# Editing a minibinder against a ribonucleoside-diphosphate reductase

The starting design is a 67-residue minibinder that sits against a ribonucleoside-diphosphate reductase sequence, possibly a single domain, from a marine sediment metagenome. Its third strand runs beside a target strand, while its helix lies across the target's sheet and reaches a neighbouring helix. All structures and outcomes here are model predictions, not experimental results.

Target sequence: MAKGQRKGQKKQDDETKISGYAAKEPAKRESLPDTRASITHKAIITDPALGEMHLFLTVGLYEDKMPGELFAHIGKQGTTLRGLMDTIAIELSLLLQYGVPLAEIVEQFKGTRFEPMGKTSNRAIPECHSLIDYIVRWLELTFKEPL

Starting binder sequence: RRWRRFYIREYDGEIEVGVEEVEDDAEEAYVIFEPNGVEIYVPDDDYDDEDVREYLEYLFRQYRRRR

Predicted starting complex, target first:
């Protein structure tokens, strides 16, 4: 299976001189195929003040089964929270598609603390500190990559 | 097992939505992305139809936007 593009971009000496700039090559975005496999997950997060929230996550996969896209939605919520979740999902998807390792994404956001937070329906993540904390911890558990 | 398939797809500028009963032996709910649409398969017991339709519309809007 193709692993998707991860690593360092090859720098071509001849083309760098043509630009006249001392700049790195632009990051290259890897698109997912039009038809793709996915993993879908639902969690219920119960915030003592805000109540029960139904979080839906779907991860689109590259052919090598690595994550390349996230969809995240909170059901039965106002437009602000849904809009923020949508924005977070797009930003995480762009990070994945530009080759940022999942472990670095997890390191950046795991433990982030803000409401909604609380107990979850997932025994592997019995409590979360924020929706993004839950999401990245769920991604970490779901996509354990060997080093 | 008794499952439901929800779908939304675009055909020649028209949007088609629907739900149907299906048999499926999957362990968990799942989504299929197609060039012109999105399908979600859920087991009967654990999913509220309103939640699933809302999620399907969200998935379809985002999938179209991100292509």
């Amino acid at each position: 299976m193709a692993k998707g593009q991860r690593k360092g971009q090859k720098k071509q000496d001849d083309e760098t001189k043509i630009s006249g700039y001392a700049a790195k090559e632009p990051a290259k975005r890897e698109s997912l195929p039009d038809t793709r496999a996915s993993i879908t997950h639902k969690a219920i997060i119960t915030d003592p003040a805000l109540g029960e929230m139904h979080l839906f996550l779907t991860v689109g996969l590259y052919e090598d089964k690595m994550p390349g896209e996230l969809f995240a939605h909170i059901g039965k919520q106002g437009t602000t929270l849904r809009g923020l979740m949508d924005t977070i999902a797009i930003e995480l998807s762009l990070l994945l598609q530009y080759g940022v390792p999942l472990a670095e994404i997890v390191e950046q956001f795991k433990g982030t603390r803000f409401e909604p937070m609380g107990k979850t329906s997932n025994r592997a993540i019995p409590e979360c500190h924020s929706l993004i904390d839950y999401i990245v911890r769920w991604l970490e558990l779901t996509f354990k990559e060997p080093l | 097992r008794r499952w439901r398939r929800f779908y939304i797809r675009e055909y020649d500028g028209e949007i088609e939505v629907g739900v149907e009963e299906v048999e499926d032996d999957a362990e968990e709910a799942y989504v299929i992305f197609e060039p012109n649409g999105v399908e979600i398969y859920v087991p009967d017991d654990d999913y509220d139809d309103e939640d699933v339709r809302e999620y399907l519309e969200y998935l379809f809007r985002q999938y179209r936007r991100r292509r």

Each trial edits the binder and is compared with the baseline, the best design so far.

## Trial 1: glutamate 34 to aspartate

Binder Glu34, on the third strand, only grazes target Asp34 and Thr35. Predicted binding with aspartate holds, and the baseline stays. The shorter acid is just as peripheral, which probably explains the indifference.

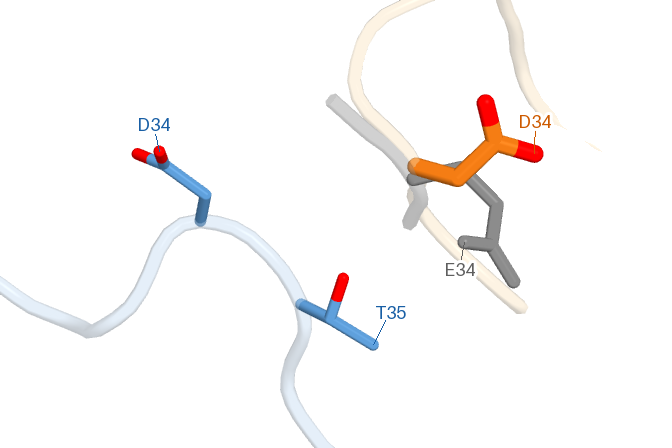
Glutamate 34 to aspartate near target Asp34 and Thr35, with the old side chain gray, the new one orange and target residues blue. Here and below, any dashes link polar atoms that lie close in one sampled model; some don't hold up in repeat predictions, and the text doesn't count them.

## Trial 2: glutamate 34 to methionine, tyrosine 55 to isoleucine

Glu34 is marginal, whereas binder Tyr55, in the helix, packs against target Phe56 and His73 and hydrogen-bonds to target Thr58. Predicted affinity worsens, and the pair is dropped. Met34 remains marginal, and Ile55 keeps only Phe56. The lost tyrosine contacts are the likelier cause, though neither edit is tested alone.

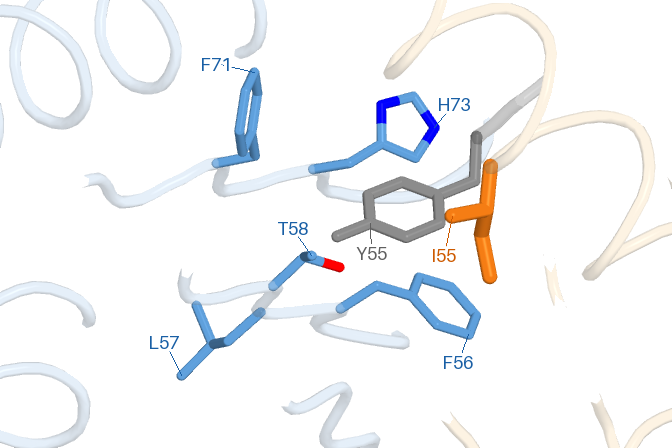
Tyrosine 55 to isoleucine, with target Phe56, Thr58 and His73.

## Trial 3: tyrosine 30 to leucine, tyrosine 55 to leucine

Binder Tyr30, on the third strand, brushes target Thr40, and Tyr55 spans target Phe56, Thr58 and His73. Should the binder carry both leucines, its affinity is expected to hold steady, so the baseline stands. Leu30 makes little contact. Leu55 loses the hydrogen bonds but, unlike isoleucine, reaches both Phe56 and His73, suggesting that packing matters more here than the hydroxyl.

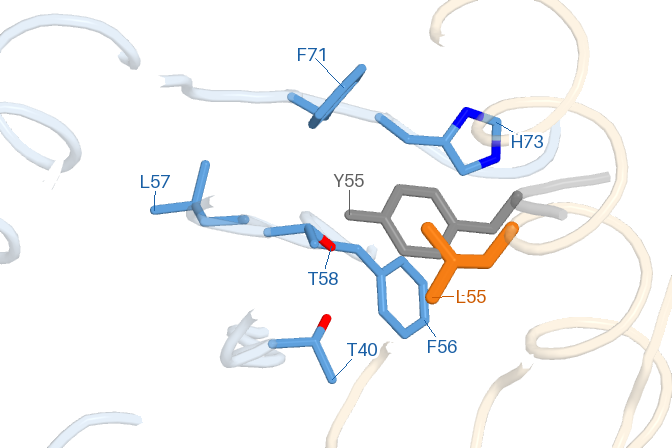
Tyrosine 55 to leucine, with target Phe56, Thr58 and His73.

## Trial 4: phenylalanine 33 to leucine, aspartate 48 to valine

Binder Phe33, on the third strand, rests against target Arg36, Ser38, Thr58 and Phe71. In a binder loop, Asp48 forms a salt bridge with target Lys76. If both edits are made, the binder is predicted to bind worse, and neither is kept. Leu33 gains a backbone hydrogen bond to Arg36 but loses Ser38 and Thr58, while Val48 has no lasting contact. Reduced packing or the missing charge pair could be responsible.

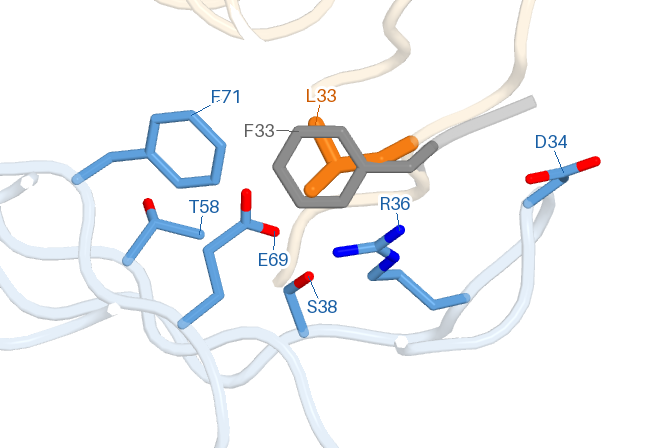
Phenylalanine 33 to leucine, with target Arg36, Ser38, Thr58 and Phe71.

## Trial 5: leucine 59 to proline, arginine 65 to lysine

In the binder helix, Leu59 packs against target Phe71, and Arg65 lightly touches target Asp86 and Ile90. Predicted binding is greatly diminished by these edits, which are discarded. The binder cannot be placed reliably, so there are no new contacts to read. Proline lacks the amide hydrogen a helix needs, making it a likelier culprit than the conservative lysine.

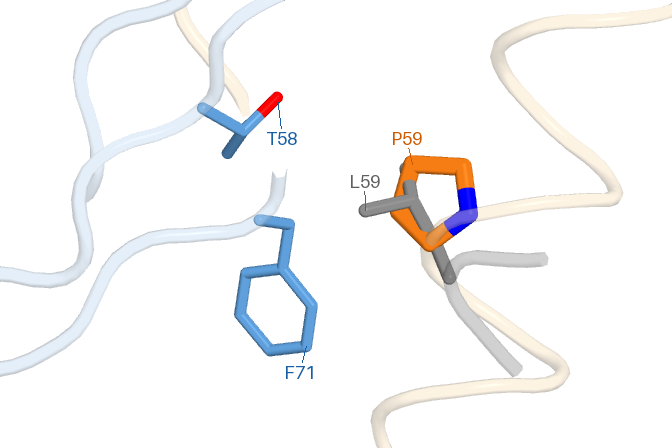
Leucine 59 to proline, with target Thr58 and Phe71.

## Trial 6: aspartate 48 to tyrosine, arginine 66 to phenylalanine

Binder Asp48 pairs with target Lys76. Arg66, late in the binder helix, packs against target Phe71 and Ile90 and hydrogen-bonds to target Ser93 and the Leu70 backbone. The pair is predicted to reduce affinity and is set aside. Tyr48 rests on target His54, and Phe66 on Ile90 and Ser93. Ring packing apparently cannot replace the lost salt bridge and hydrogen bonds.

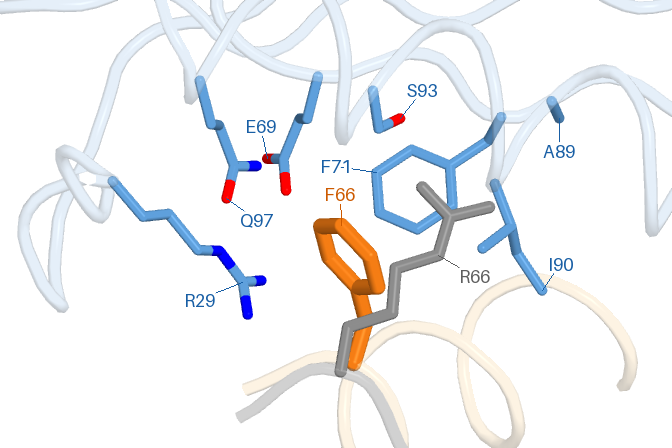
Arginine 66 to phenylalanine, with target Phe71, Ile90 and Ser93.

## Trial 7: tyrosine 47 to phenylalanine, tyrosine 58 to glutamate

Binder Tyr47, in a loop, lies against target Lys42 and Phe56. Tyr58, in the binder helix, packs against target Phe71, Ala72, His73 and Asp86 and hydrogen-bonds to the Ala72 backbone. Modelled binding with these edits worsens, leaving the baseline unchanged. Phe47 preserves its contacts, but Glu58 packs only on His73 and brings negative charge near Asp86, which probably explains the decline.

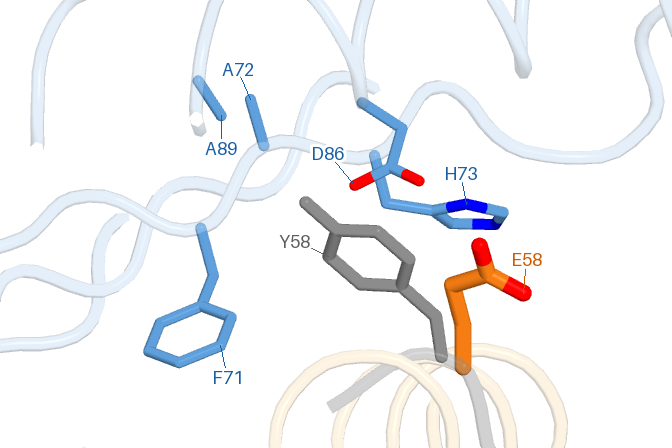
Tyrosine 58 to glutamate, with target Phe71, Ala72, His73 and Asp86.

## Trial 8: valine 31 to alanine

Binder Val31, on the third strand, packs against target Thr40 and Thr58 and makes a backbone hydrogen bond to target Ser38. Predicted affinity improves, and Ala31 enters the baseline. The side-chain packing disappears, but binder Ala29, Ala31 and Phe33 now pair backbone to backbone with target Thr40, Ser38 and Arg36. The smaller side chain plausibly lets the strands settle together along a longer stretch.

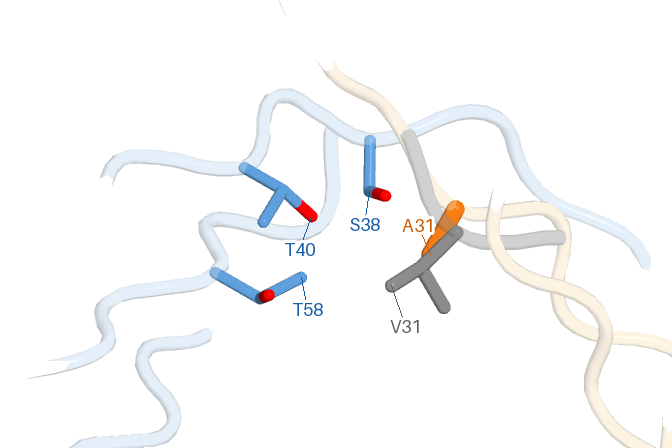
Valine 31 to alanine, with target Ser38, Thr40 and Thr58.

## Trial 9: alanine 29 to valine, isoleucine 40 to glutamine

Binder Ala29, in the loop before the third strand, packs and pairs with target Thr40, which binder Ile40 on the fourth strand only skims. Should the binder carry both edits, its predicted affinity falls, so they are not adopted. Val29 keeps its contacts and Gln40 adds packing and a hydrogen bond to Thr40, yet binder Asp51 loses target His54 and Phe56. The local contacts do not explain the result.

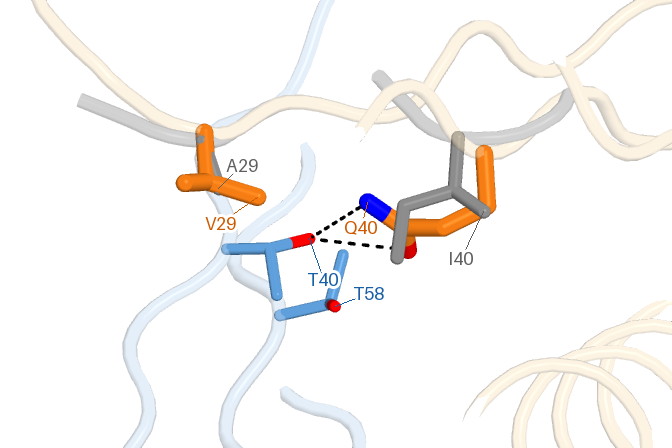
Alanine 29 to valine and isoleucine 40 to glutamine, with target Thr40 and Thr58.

## Trial 10: isoleucine 15 to leucine, aspartate 51 to glutamate

Binder Ile15, on the second strand, has no stable target contact. Asp51, early in the binder helix, hydrogen-bonds to target His54 and packs against target Phe56. If both edits are made, the binder is expected to bind better, and both join the baseline. Leu15 stays off the interface. Glu51 retains the old contacts, packs on His54 and adds a salt bridge to target Lys42. Its longer reach is a likely reason, although Leu15 may contribute.

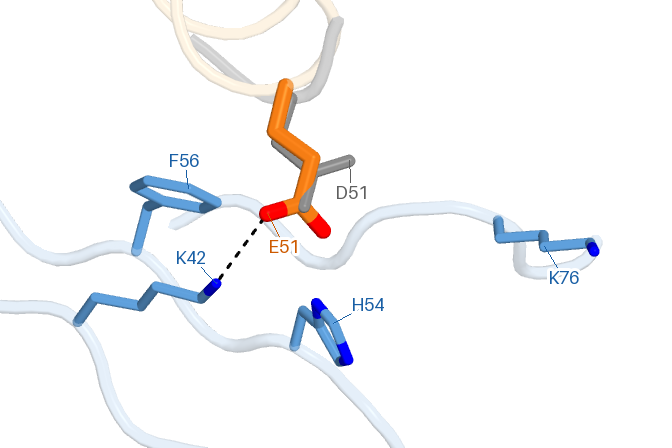
Aspartate 51 to glutamate, with target Lys42, His54, Phe56 and Lys76.

## Trial 11: aspartate 46 to glutamate, glutamine 62 to serine

Binder Asp46, in a loop, makes no persistent contact. Gln62, in the binder helix, packs against target Phe71 and Asp86 and hydrogen-bonds to the latter. Computed binding is enhanced by the pair, which is carried forward. Glu46 also stays clear of the target. Ser62 keeps Phe71 and the hydrogen bond, and binder Tyr63 shifts from target Arg36 onto Phe71. A compact donor may seat the helix better, but the two edits cannot be separated.

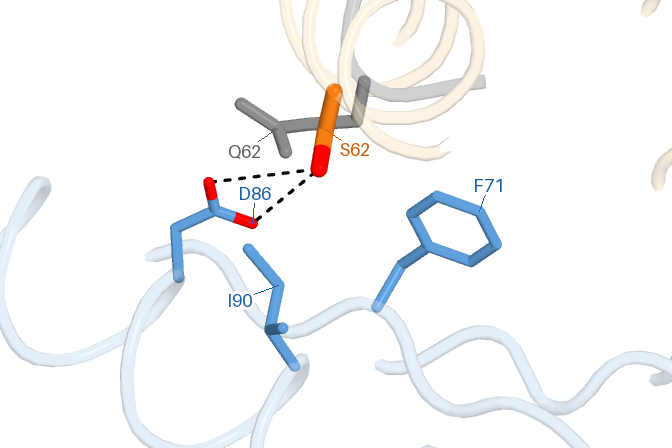
Glutamine 62 to serine, with target Phe71, Asp86 and Ile90.

## Trial 12: glutamate 34 to threonine, serine 62 to glutamate

Binder Glu34 grazes target Asp34 and Thr35, while Ser62 touches target Phe71 and hydrogen-bonds to target Asp86. The prediction marks this pair as affinity-reducing, and it is dropped. Thr34 stays peripheral. Glu62 sets an acid beside Asp86, and binder Tyr58 and Arg65 both lose their hold on that residue, which points to charge repulsion.

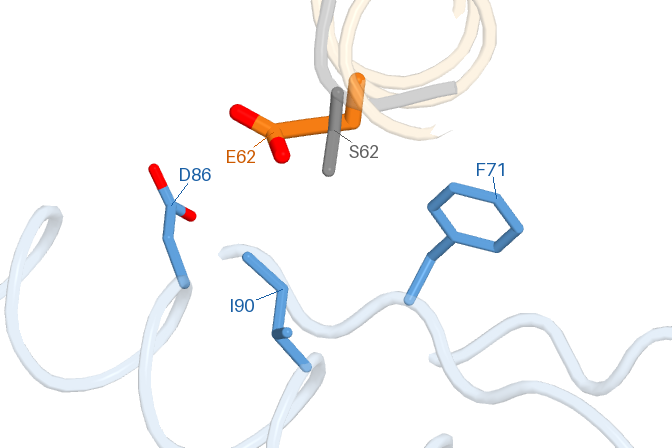
Serine 62 to glutamate, with target Phe71, Asp86 and Ile90.

## Trial 13: glutamate 51 to alanine, serine 62 to tyrosine

Binder Glu51 engages target Lys42, His54 and Phe56, and Ser62 contacts target Phe71 and Asp86. Predicted binding with these edits worsens sharply, so the baseline stays. Ala51 keeps only Phe56. Tyr62 lies against Asp86 without a hydrogen bond, and binder Arg65 loses its salt bridge there. Removing polar anchors at two sites probably compounds the cost.

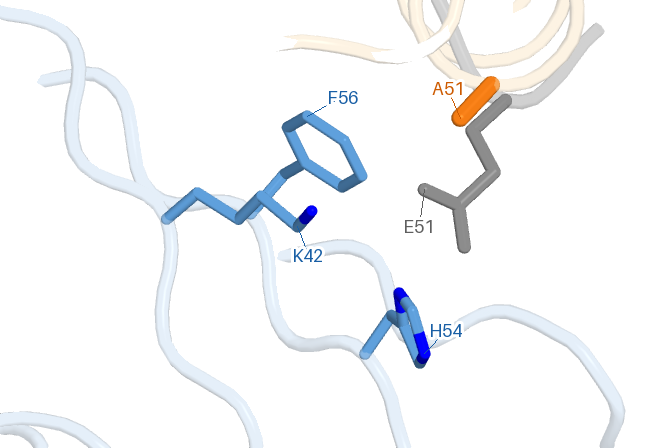
Glutamate 51 to alanine, with target Lys42, His54 and Phe56.

## Trial 14: tyrosine 63 to glutamate

Binder Tyr63, in the helix, packs against target Phe71 and hydrogen-bonds to the backbone of target Asp34. Predicted affinity is maintained, and the baseline keeps tyrosine. Glu63 still touches Phe71 and forms a salt bridge with target Arg36, but the hydrogen bond goes, as does a salt bridge between binder Arg66 and target Glu69. Gains and losses appear to cancel.

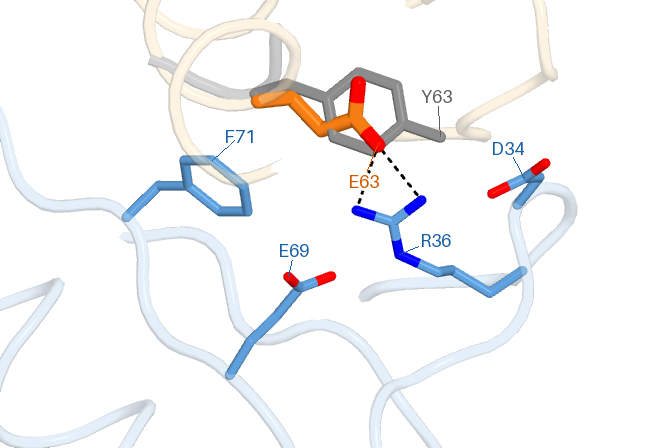
Tyrosine 63 to glutamate, with target Asp34, Arg36, Glu69 and Phe71.

## Trial 15: alanine 29 to proline

Binder Ala29 packs against target Thr40 and pairs with its backbone. Should the binder carry proline here, its affinity is expected to stay level, and the edit is not taken up. Pro29 preserves both contacts, presumably because the pairing uses its carbonyl and a loop can accommodate the ring.

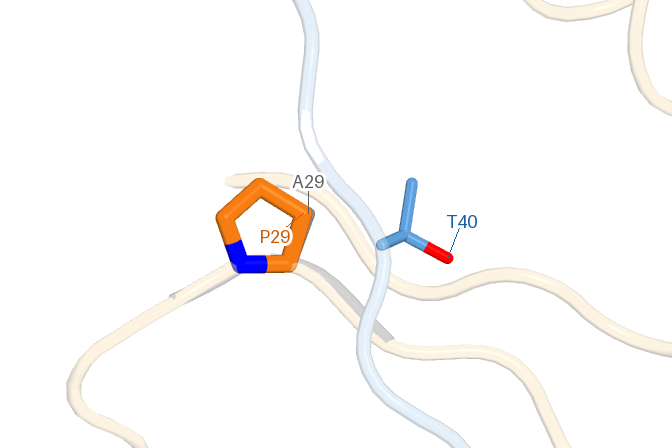
Alanine 29 to proline, with target Thr40.

## Trial 16: tyrosine 55 to glutamine, tyrosine 58 to valine

Together these binder tyrosines cover target Phe56, Phe71, Ala72 and His73 and hydrogen-bond to target Thr58, Ala72 and Asp86. If both are replaced, the binder is predicted to bind far worse, and the pair is discarded. Gln55 touches only Phe56, and Val58 only His73. The smaller side chains likely leave the centre of the interface poorly filled.

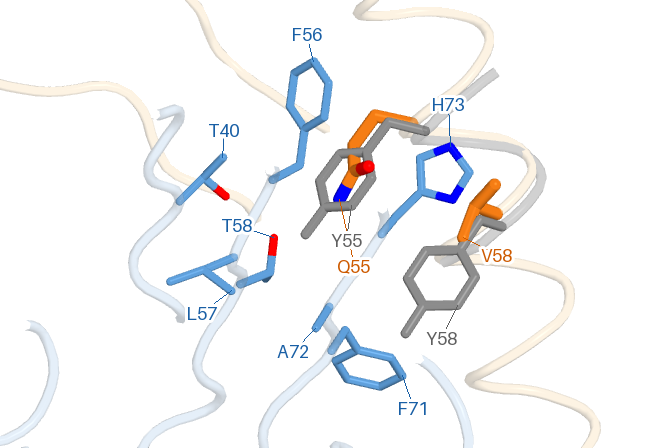
Tyrosine 55 to glutamine and tyrosine 58 to valine, with target Phe56, Thr58, Phe71, Ala72 and His73.

## Trial 17: alanine 31 to valine

Binder Ala31 pairs backbone to backbone with target Ser38. Modelled binding is diminished by restoring valine, so alanine stays. Val31 regains packing against target Thr40 and Thr58 but loses that pairing. This mirrors trial 8 and suggests that the strands fit best with little bulk here.

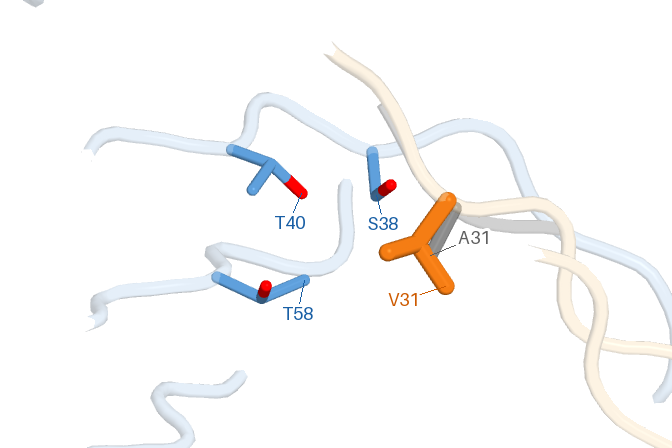
Alanine 31 to valine, with target Ser38, Thr40 and Thr58.

## Trial 18: glutamate 28 to leucine

Binder Glu28, in a loop, makes only glancing contact with target Ile39 and Thr40. The edit is predicted to be affinity-neutral, and the baseline stands. Leu28 packs against Ile39, but a hydrophobic contact at this edge seems to add little.

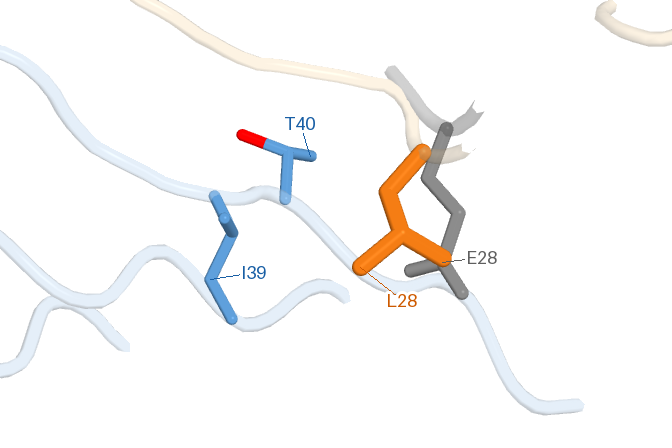
Glutamate 28 to leucine, with target Ile39 and Thr40.

## Trial 19: tyrosine 47 to arginine, leucine 59 to valine

Binder Tyr47 rests on target Lys42 and Phe56, and Leu59 on target Phe71. Predicted binding with these edits worsens, and neither is kept. Val59 still reaches Phe71, but Arg47 has no stable contact, perhaps because its positive charge disfavors Lys42. Valine is also a poor helix former, so both edits may contribute.

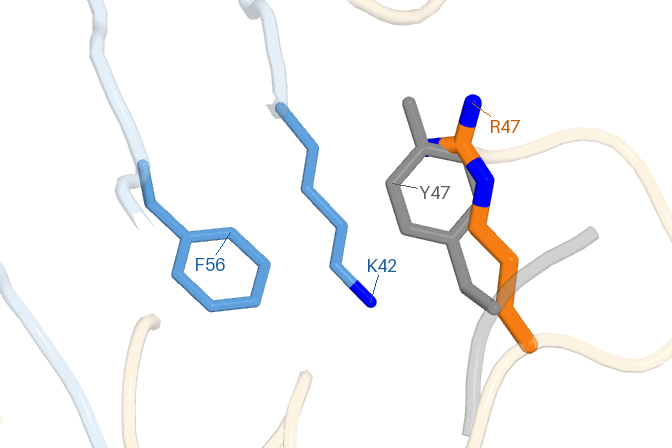
Tyrosine 47 to arginine, with target Lys42 and Phe56.

## The final design

The best design is the baseline reached in trial 11, carrying Leu15, Ala31, Glu46, Glu51 and Ser62. It is predicted to bind far better than the start, with a confidently modelled interface.

Final binder sequence: RRWRRFYIREYDGELEVGVEEVEDDAEEAYAIFEPNGVEIYVPDDEYDDEEVREYLEYLFRSYRRRR

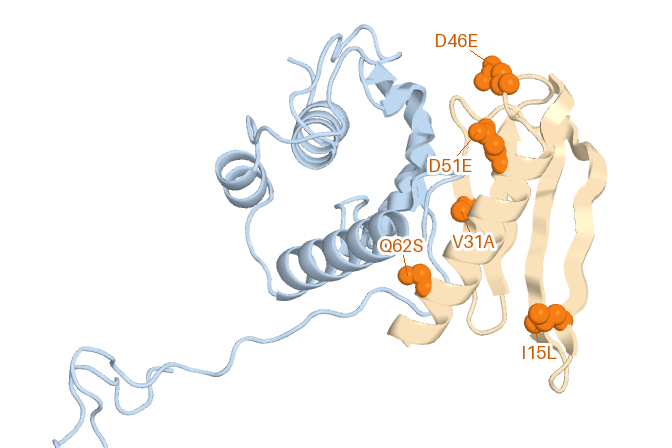
The final complex, with the target pale blue, the binder pale orange and side chains that differ from the start as orange spheres.

## What this target wants from a binder

The predictions favor a strand paired with target Arg36, Ser38 and Thr40, with alanine rather than valine at binder position 31. They also favor broad packing across the target's sheet: aromatic rings at binder positions 33, 47 and 58, tyrosine or possibly leucine at 55, and leucine at 59.

Around that core, the favored binder has glutamate at 51 for target Lys42 and His54, a small hydrogen-bond donor at 62 for target Asp86, and arginine at 66 for target Glu69, Asp86 and Ser93. Binder positions 28 and 63 tolerate the changes tried, as do aspartate at 34 and proline at 29.

The predictions disfavor acids at binder positions 58 and 62 near target Asp86, a bulky ring at 62, arginine at 47, proline within the helix, and shrinking both central tyrosines. These cautions come from paired edits, so they are less certain than the preference for alanine at 31.